Side-chain changes in a minibinder modelled against a bacterial lipase

A histidine on a strand of the triacylglycerol lipase from Companilactobacillus versmoldensis marks the site considered here, which takes in neighbouring hydrophobic strand residues, a helix and several loops. The binder is a helical protein of 80 residues. All structures and binding effects described below come from calculation, not experiment.

Target sequence: MVLFLGIISLFSFNHQTEAANDYPVVFVHGLNGYGENEIPEFPYWGGRSNNVIKELNDTYGKKVAYESVVSPYGSDWDRMCELYAYLKGGTVDYGLAHSQQYGHERYGRTYPGIYKQLSETDKVHLIGHSMGGQTIRDFDSMLRNGSQTEIAASQNAGETVSPLFAGNHHWIASVT

Starting binder: MIEELIERLEGSDSPGVRALARKARRLVEETTDPTVKSVWERFYELYSEPIYDGSYMEFYARQLVTEMELLKAAYRILNS

Backbone model:
Amino acid sequence: MVLFLGIISLFSFNHQTEAANDYPVVFVHGLNGYGENEIPEFPYWGGRSNNVIKELNDTYGKKVAYESVVSPYGSDWDRMCELYAYLKGGTVDYGLAHSQQYGHERYGRTYPGIYKQLSETDKVHLIGHSMGGQTIRDFDSMLRNGSQTEIAASQNAGETVSPLFAGNHHWIASVT
Amino acid sequence: MIEELIERLEGSDSPGVRALARKARRLVEETTDPTVKSVWERFYELYSEPIYDGSYMEFYARQLVTEMELLKAAYRILNS
Repeated sequence: MVLFLGIISLFSFNHQTEAANDYPVVFVHGLNGYGENEIPEFPYWGGRSNNVIKELNDTYGKKVAYESVVSPYGSDWDRMCELYAYLKGGTVDYGLAHSQQYGHERYGRTYPGIYKQLSETDKVHLIGHSMGGQTIRDFDSMLRNGSQTEIAASQNAGETVSPLFAGNHHWIASVT
Repeated sequence: MIEELIERLEGSDSPGVRALARKARRLVEETTDPTVKSVWERFYELYSEPIYDGSYMEFYARQLVTEMELLKAAYRILNS
């Protein structure tokens, strides 16, 4: 049984290598001190004058690029949780244990999800800028490694832990 | 022509804008992919007016350099 699980994991890893260039990129921006409308004619990323996403999607004839916006405020933990919900959709879950430890609201905003299919088979490449670089590394690491503290807290409360904290998720093809 | 825009930034009285110009110059010198360079010329059309105007020049210079870097990085990934 264990050897078959190891073989399956190797096969899944080889499967990722085989299809790595089929995944879209998601730009994750960090704080730069400007809000979307601080310069009214120039939205931060892909607004009326910013065309990186448009140019990529035009070049490939399909949607290959997405933009994620994470809060300029809060902790690296909070931004990581927000990124999960922004991509996958749903209400931000900051973690049962984390929210209790820091006296923090557990649930945040609800997002429609820009890439709901995010999974082992439908991965993304993450490209970070500024503080976004730290956020995407934390996000990838949490998906892969999970949080034992959050897992235990959820088990004790009789609830299923968020997939973000569950670990063993290899949903990120690359982090730049 | 994106190099004309870079020259405008290099001539700025602002040390911050000149630093951004040097970064853009390196990007142009180090990048050989003709598709990336072609898309960067479309950025010229988007950024030329606000940069030549001079209002908020450092903001627009930073955005230009950022977008040049992000396009190059994304294009390399998508073609790998």

Initially, the binder's helix 3 lies against the target's N51, E55 and F42, while helix 4 runs from the target's loop residues Y34 and F42, past H129, to V25 and Y60. Each trial alters the working design, meaning the best so far, and is compared with it.

1. The binder receives F to L at position 43, L to F at 46 and I to E at 77. F43 grazes the target's helix, L46 touches target N51, and I77 rests on target V25, H125 and I127. Together the changes weaken predicted binding. E77 hydrogen-bonds to target H125 and S174 but leaves V25 and I127, while L43 and F46 make little contact. Lost hydrophobic burial may contribute, though no change is isolated.

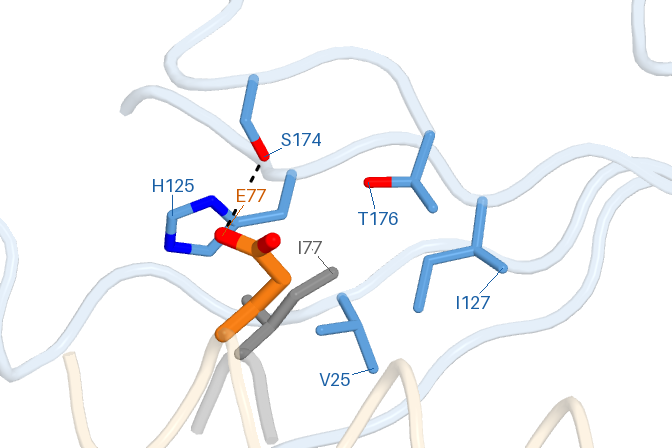
I to E at binder position 77 near target V25, H125, I127 and S174, with the old side chain gray, the new one orange and target residues blue. Dashes in these pictures mark polar contacts in a single prediction; the text follows the consensus of the predictions, so the two can differ.

2. The change is V to A at position 39 in helix 3, where the valine leans on target E55. In this variant, the binder's modelled hold on the target is stronger. A39 only brushes E55, and the pose shifts, bringing binder F43 against target N51 and E55, although the binder leaves target I39. The smaller side chain may let helix 3 settle more comfortably. A39 is carried forward.

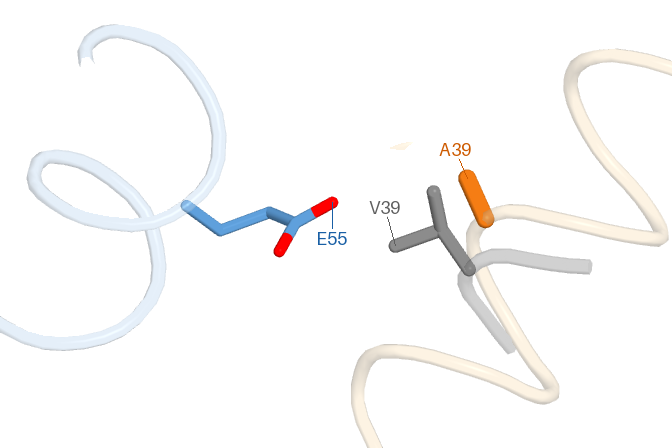
V to A at position 39 beside target E55, with the old binder laid onto the new pose.

3. Y to F at position 47 removes the hydroxyl from a helix 3 ring touching target N51. The computed outcome is no real change in binding. F47 has no lasting target contact, and binder Q63 picks up target Y34. The contact with N51 seems dispensable in this pose, and the working design retains Y47.

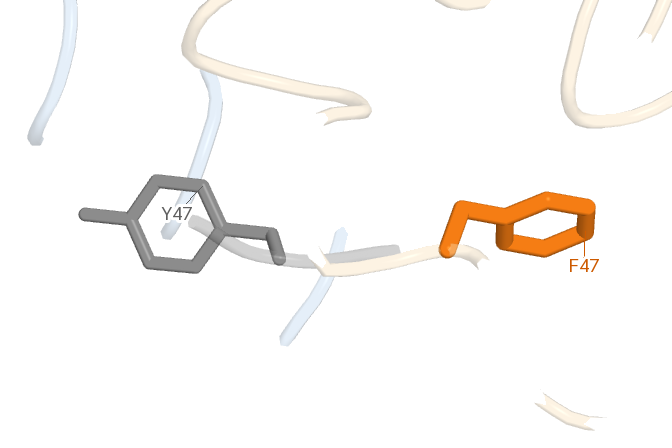
Y to F at position 47, with the old binder laid onto the new pose and no target residue near enough to draw.

4. This trial combines Y to H at position 52, F to D at 59 and L to Q at 71. Binder Y52 has no regular partner, F59 touches target Y44, and L71 lies on target V52 and L56. The modelled complex seems far more loosely bound. No reliable placement emerges, so new contacts cannot be read. Making two hydrophobic contact residues polar is a plausible cause.

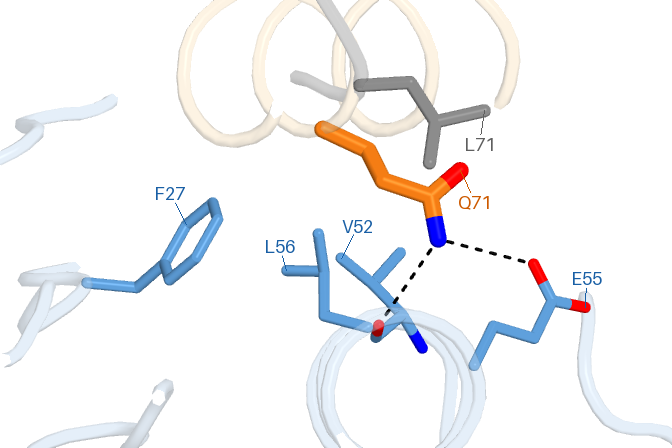
L to Q at position 71, with target F27, V52, E55 and L56.

5. Helix 4 receives Y to L at position 60, L to F at 71 and L to T at 78. Binder Y60 touches target Y44, L71 covers target V52 and L56, and L78 nestles among target V25, Y60 and V64. Modelling suggests that the binder loses affinity. In a shifted pose, L60 meets target W45 and F71 adds target E55. T78 hydrogen-bonds to target Y60 and the A20 backbone but leaves V25 and V64, perhaps a poor exchange for nonpolar contact.

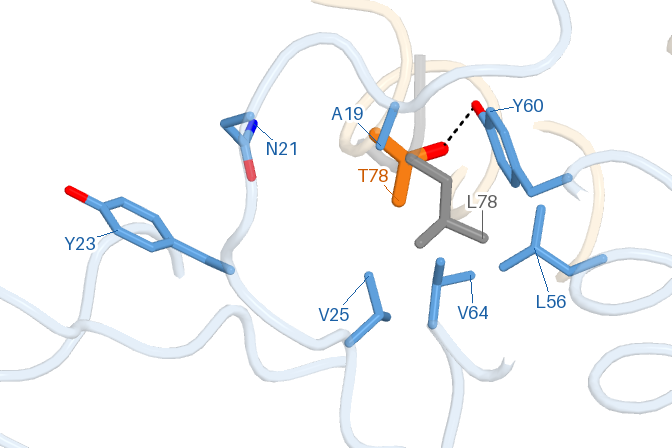
L to T at position 78, with target residues including V25, Y60 and V64.

6. The binder's end receives L to P at position 78, N to S at 79 and S to E at 80. L78 occupies the hydrophobic patch just described, N79 hydrogen-bonds to target Y60, and S80 pairs backbones with target N21. These changes greatly weaken predicted binding. The variant cannot be placed with confidence. Proline lacks the backbone hydrogen a helix needs and may disrupt this end, though its effect is not separated from the others.

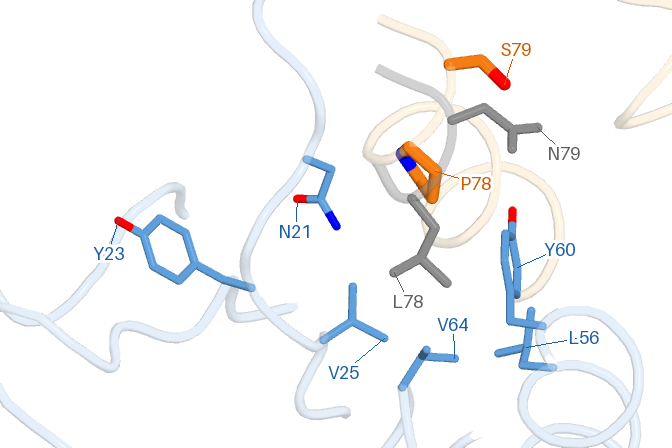
L to P at position 78 and N to S at 79, laid onto the earlier pose near target V25, Y60 and V64.

7. The changes are A to Y at position 39, F to Y at 43 and Q to V at 63. A39 skims target E55, F43 lies across target N51, V52 and E55, and Q63 engages target Y44, W45 and R48. The binder's predicted hold is weaker. Y39 and Y43 hydrogen-bond to target T59 and E55 respectively, but Y43 loses the broad ring contact, and V63, beside target Y34 and R48, cannot keep the bond to the Y44 backbone. The new bonds apparently fail to compensate.

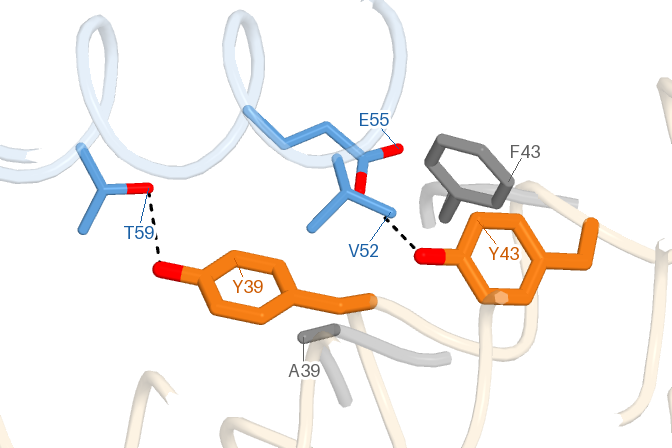
F to Y at position 43 and A to Y at 39 near target V52, E55 and T59, with the old binder laid onto the new pose.

8. This trial makes R to H at position 42, A to D at 74 and I to V at 77. R42 forms a salt bridge with target E55, A74 faces target F27 and L56, and I77 covers target V25, H125 and I127. The computed outcome is a large loss of binding. No dependable complex is obtained. Burying aspartate against nonpolar residues is probably costly, but giving up the arginine or shortening the isoleucine could also matter.

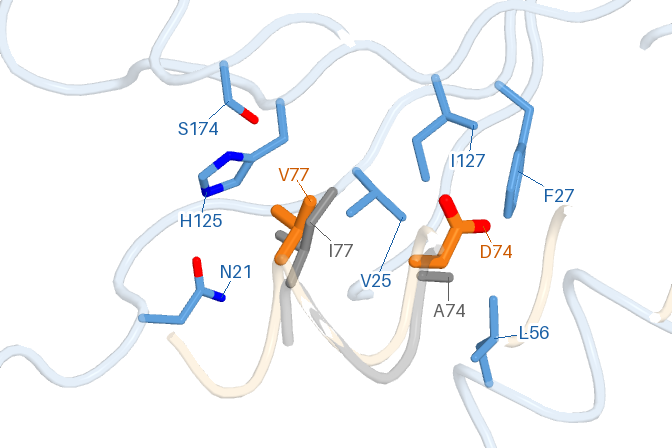
A to D at position 74 and I to V at 77, laid onto the earlier pose near target V25, F27, L56 and I127.

9. E to D at position 67 shortens a helix 4 residue that touches target V52 and forms a salt bridge with target R48. With this change, the modelled complex seems more tightly bound. D67 keeps V52 but gives up R48, and binder A39 closes onto target E55. A shorter acid may fit better, although the contacts do not clearly explain the gain. D67 joins the working design.

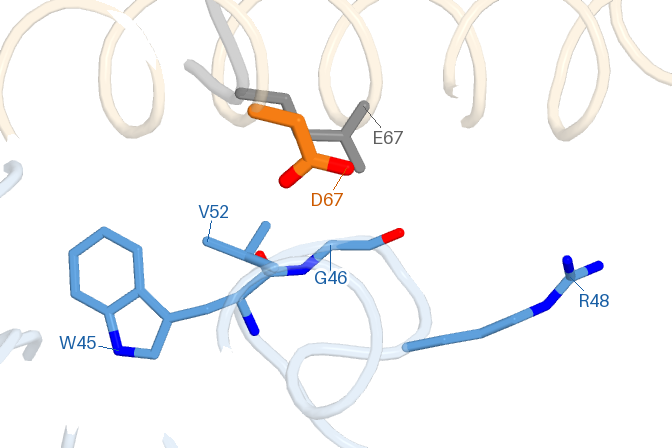
E to D at position 67, with target W45, G46, R48 and V52.

10. P to K at position 50 replaces a helix 3 residue with no persistent target contact. The binder is predicted to retain its affinity. K50 makes only glancing contact with target E41, perhaps too little for the opposite charges to help. The change is not kept.

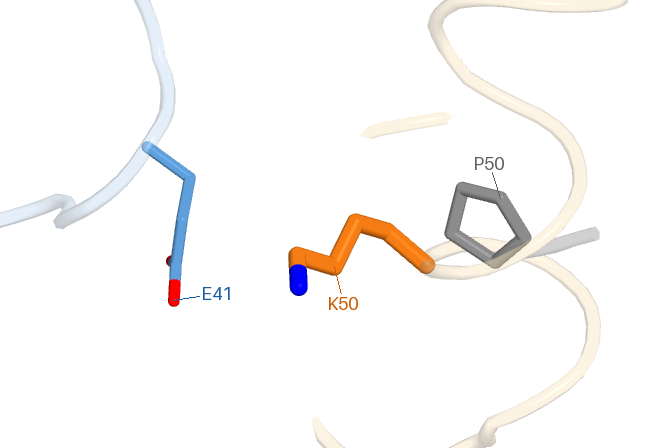
P to K at position 50, beside target E41.

11. L to F at position 71 enlarges a side chain lying on target V52, E55 and L56. This leaves predicted binding essentially as it is. F71 meets the same residues, while binder Y47 gains a hydrogen bond to target N51 and binder Y75 loses one to target E55. The surface apparently accepts either hydrophobic shape, and L71 stays.

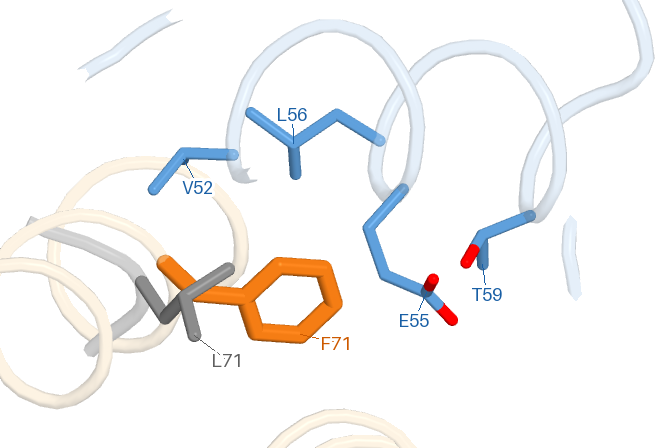
L to F at position 71, with target V52, E55, L56 and T59.

12. P to K at position 50 and L to F at 71 are now combined with N to S at 79. P50 has no partner, L71 lies on the target's helix, and N79 hydrogen-bonds to target Y60. The binder's modelled hold is stronger. The pose shifts: K50 forms a salt bridge with target E41, F71 rests on target E55 and L56, S79 preserves the bond to Y60, and binder F59 reaches target Y34. The first two changes are neutral singly and serine is untested alone, so the gain may arise from serine or from the combination. All three are carried forward.

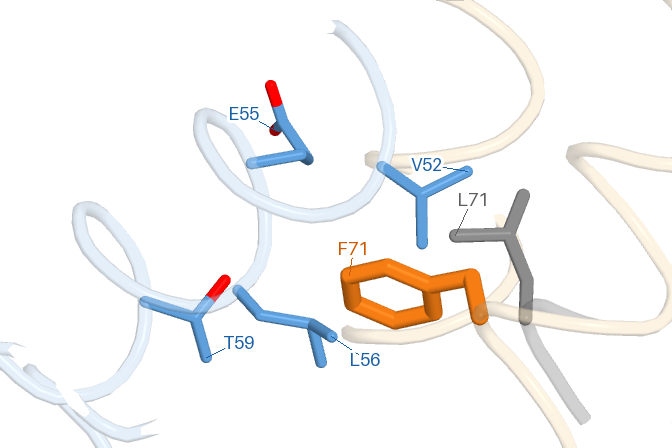
L to F at position 71 in the combined variant, with target V52, E55, L56 and T59.

13. E to D at position 58 shortens a helix 4 residue that has no regular target partner. The outcome is no real change in computed binding. D58 just brushes target Y34, suggesting a peripheral position. E58 remains.

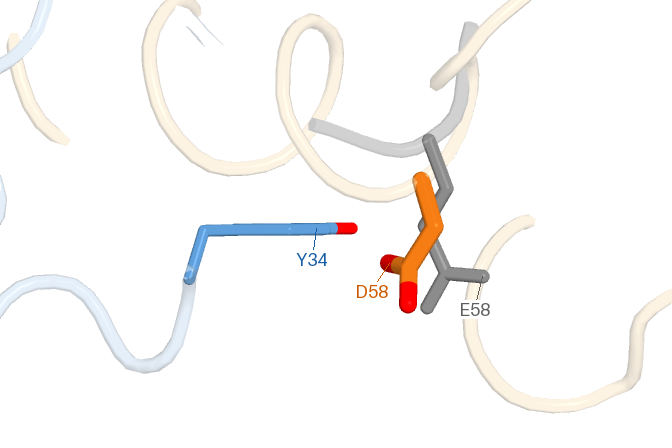
E to D at position 58, near target Y34.

14. F to Y at position 59 adds a hydroxyl to a ring set among target Y34, I39 and F42. The modelled complex seems more loosely bound. Y59 keeps F42 and meets target W45 but leaves Y34 and I39, and the salt bridge from binder K50 to target E41 disappears. The hydroxyl probably fits this largely nonpolar cluster poorly, so F59 stays.

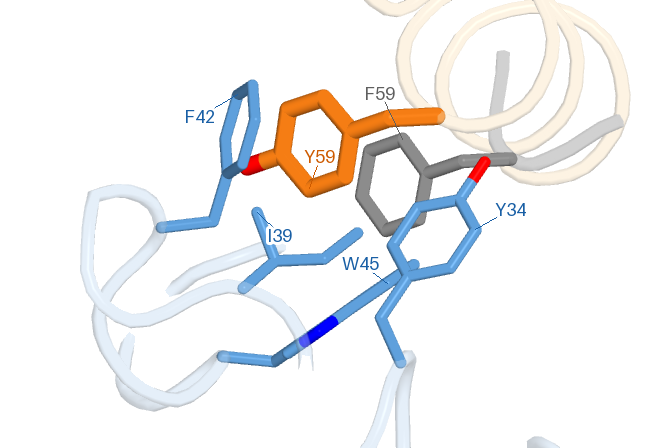
F to Y at position 59, with target Y34, I39, F42 and W45.

15. E to R at position 58 reverses the charge of the same unpartnered residue. Modelling suggests that affinity is retained. R58 likewise finds no lasting contact, so charge here appears to matter little. The working design is unchanged.

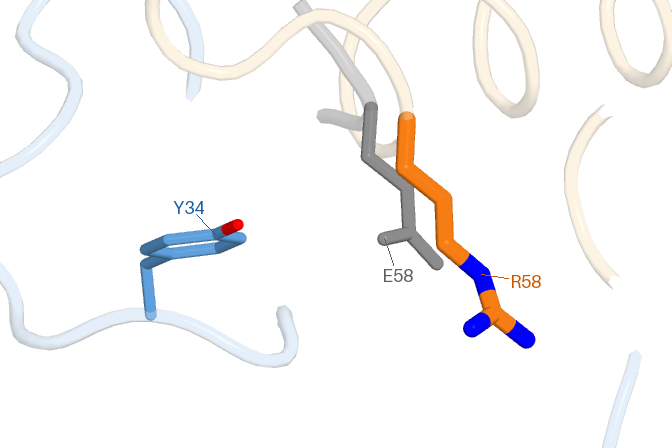
E to R at position 58, near target Y34.

16. A to L at position 74 enlarges a residue facing target V25, F27 and L56. This sharply weakens predicted binding. L74 adds target I127, but binder I77 loses that residue, T66 leaves target H129 and F59 leaves target Y34. The larger side chain probably props helix 4 away from its seat, despite its suitable hydrophobic chemistry.

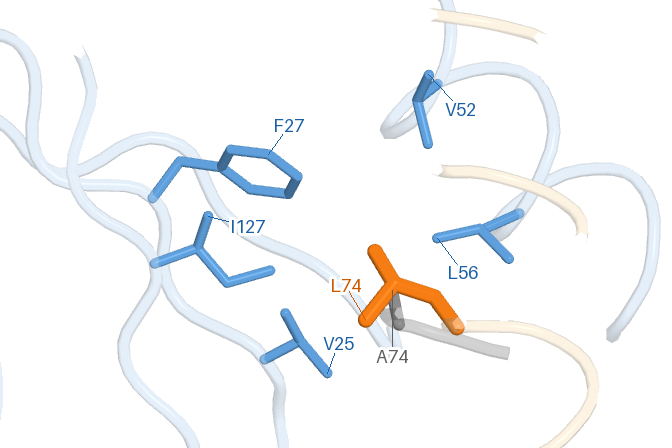
A to L at position 74, with target V25, F27, V52, L56 and I127.

17. The changes are K to H at position 50, F to M at 59 and D to F at 67. K50 pairs with target E41, F59 sits among target Y34, I39 and F42, and D67 touches target V52. The binder's predicted hold is weaker. H50 loses the salt bridge, M59 retains only F42, and F67 touches target R48 as well as V52. Either loss could contribute, as could the bulk at 67.

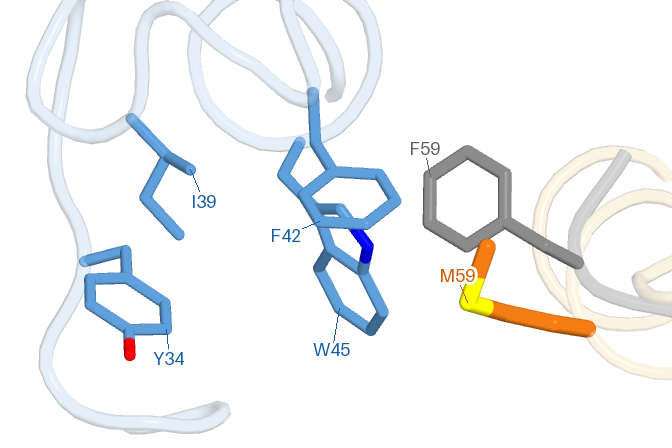
F to M at position 59, with target Y34, I39, F42 and W45.

The best design overall is that of trial 12, which differs from the start by A39, K50, D67, F71 and S79. It has a confidently modelled interface and is predicted to bind far better than the starting binder.

Final binder: MIEELIERLEGSDSPGVRALARKARRLVEETTDPTVKSAWERFYELYSEKIYDGSYMEFYARQLVTDMELFKAAYRILSS

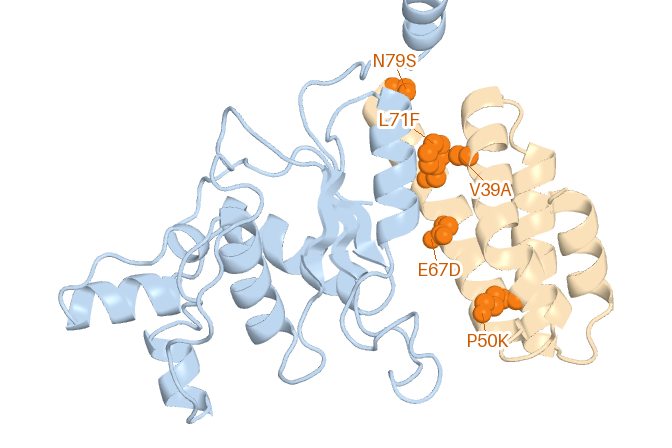
The final complex, with the target pale blue, the binder pale orange and side chains that differ from the start as orange spheres.

Against this target, the predictions favor a closely fitted, largely hydrophobic helix 4. Binder position 59 suits phenylalanine against target Y34, I39 and F42, and position 71 accepts leucine or phenylalanine over target L56. Position 74 needs to be small and nonpolar, with alanine facing target V25, F27 and L56. I77 and L78 cover the adjoining patch of target V25, I127 and V64, although the evidence for keeping them comes only from combined changes.

Around this core, the predictions favor alanine at binder position 39 and aspartate at 67. The best design also has F43 on the target's helix, R42 and K50 paired with target E55 and E41, and S79 bonded to target Y60, while position 58 tolerates either charge. The models argue against bulk at 74 and a hydroxyl at 59 and, less directly, against proline at 78, buried charges and trading hydrophobic contact for new hydrogen bonds.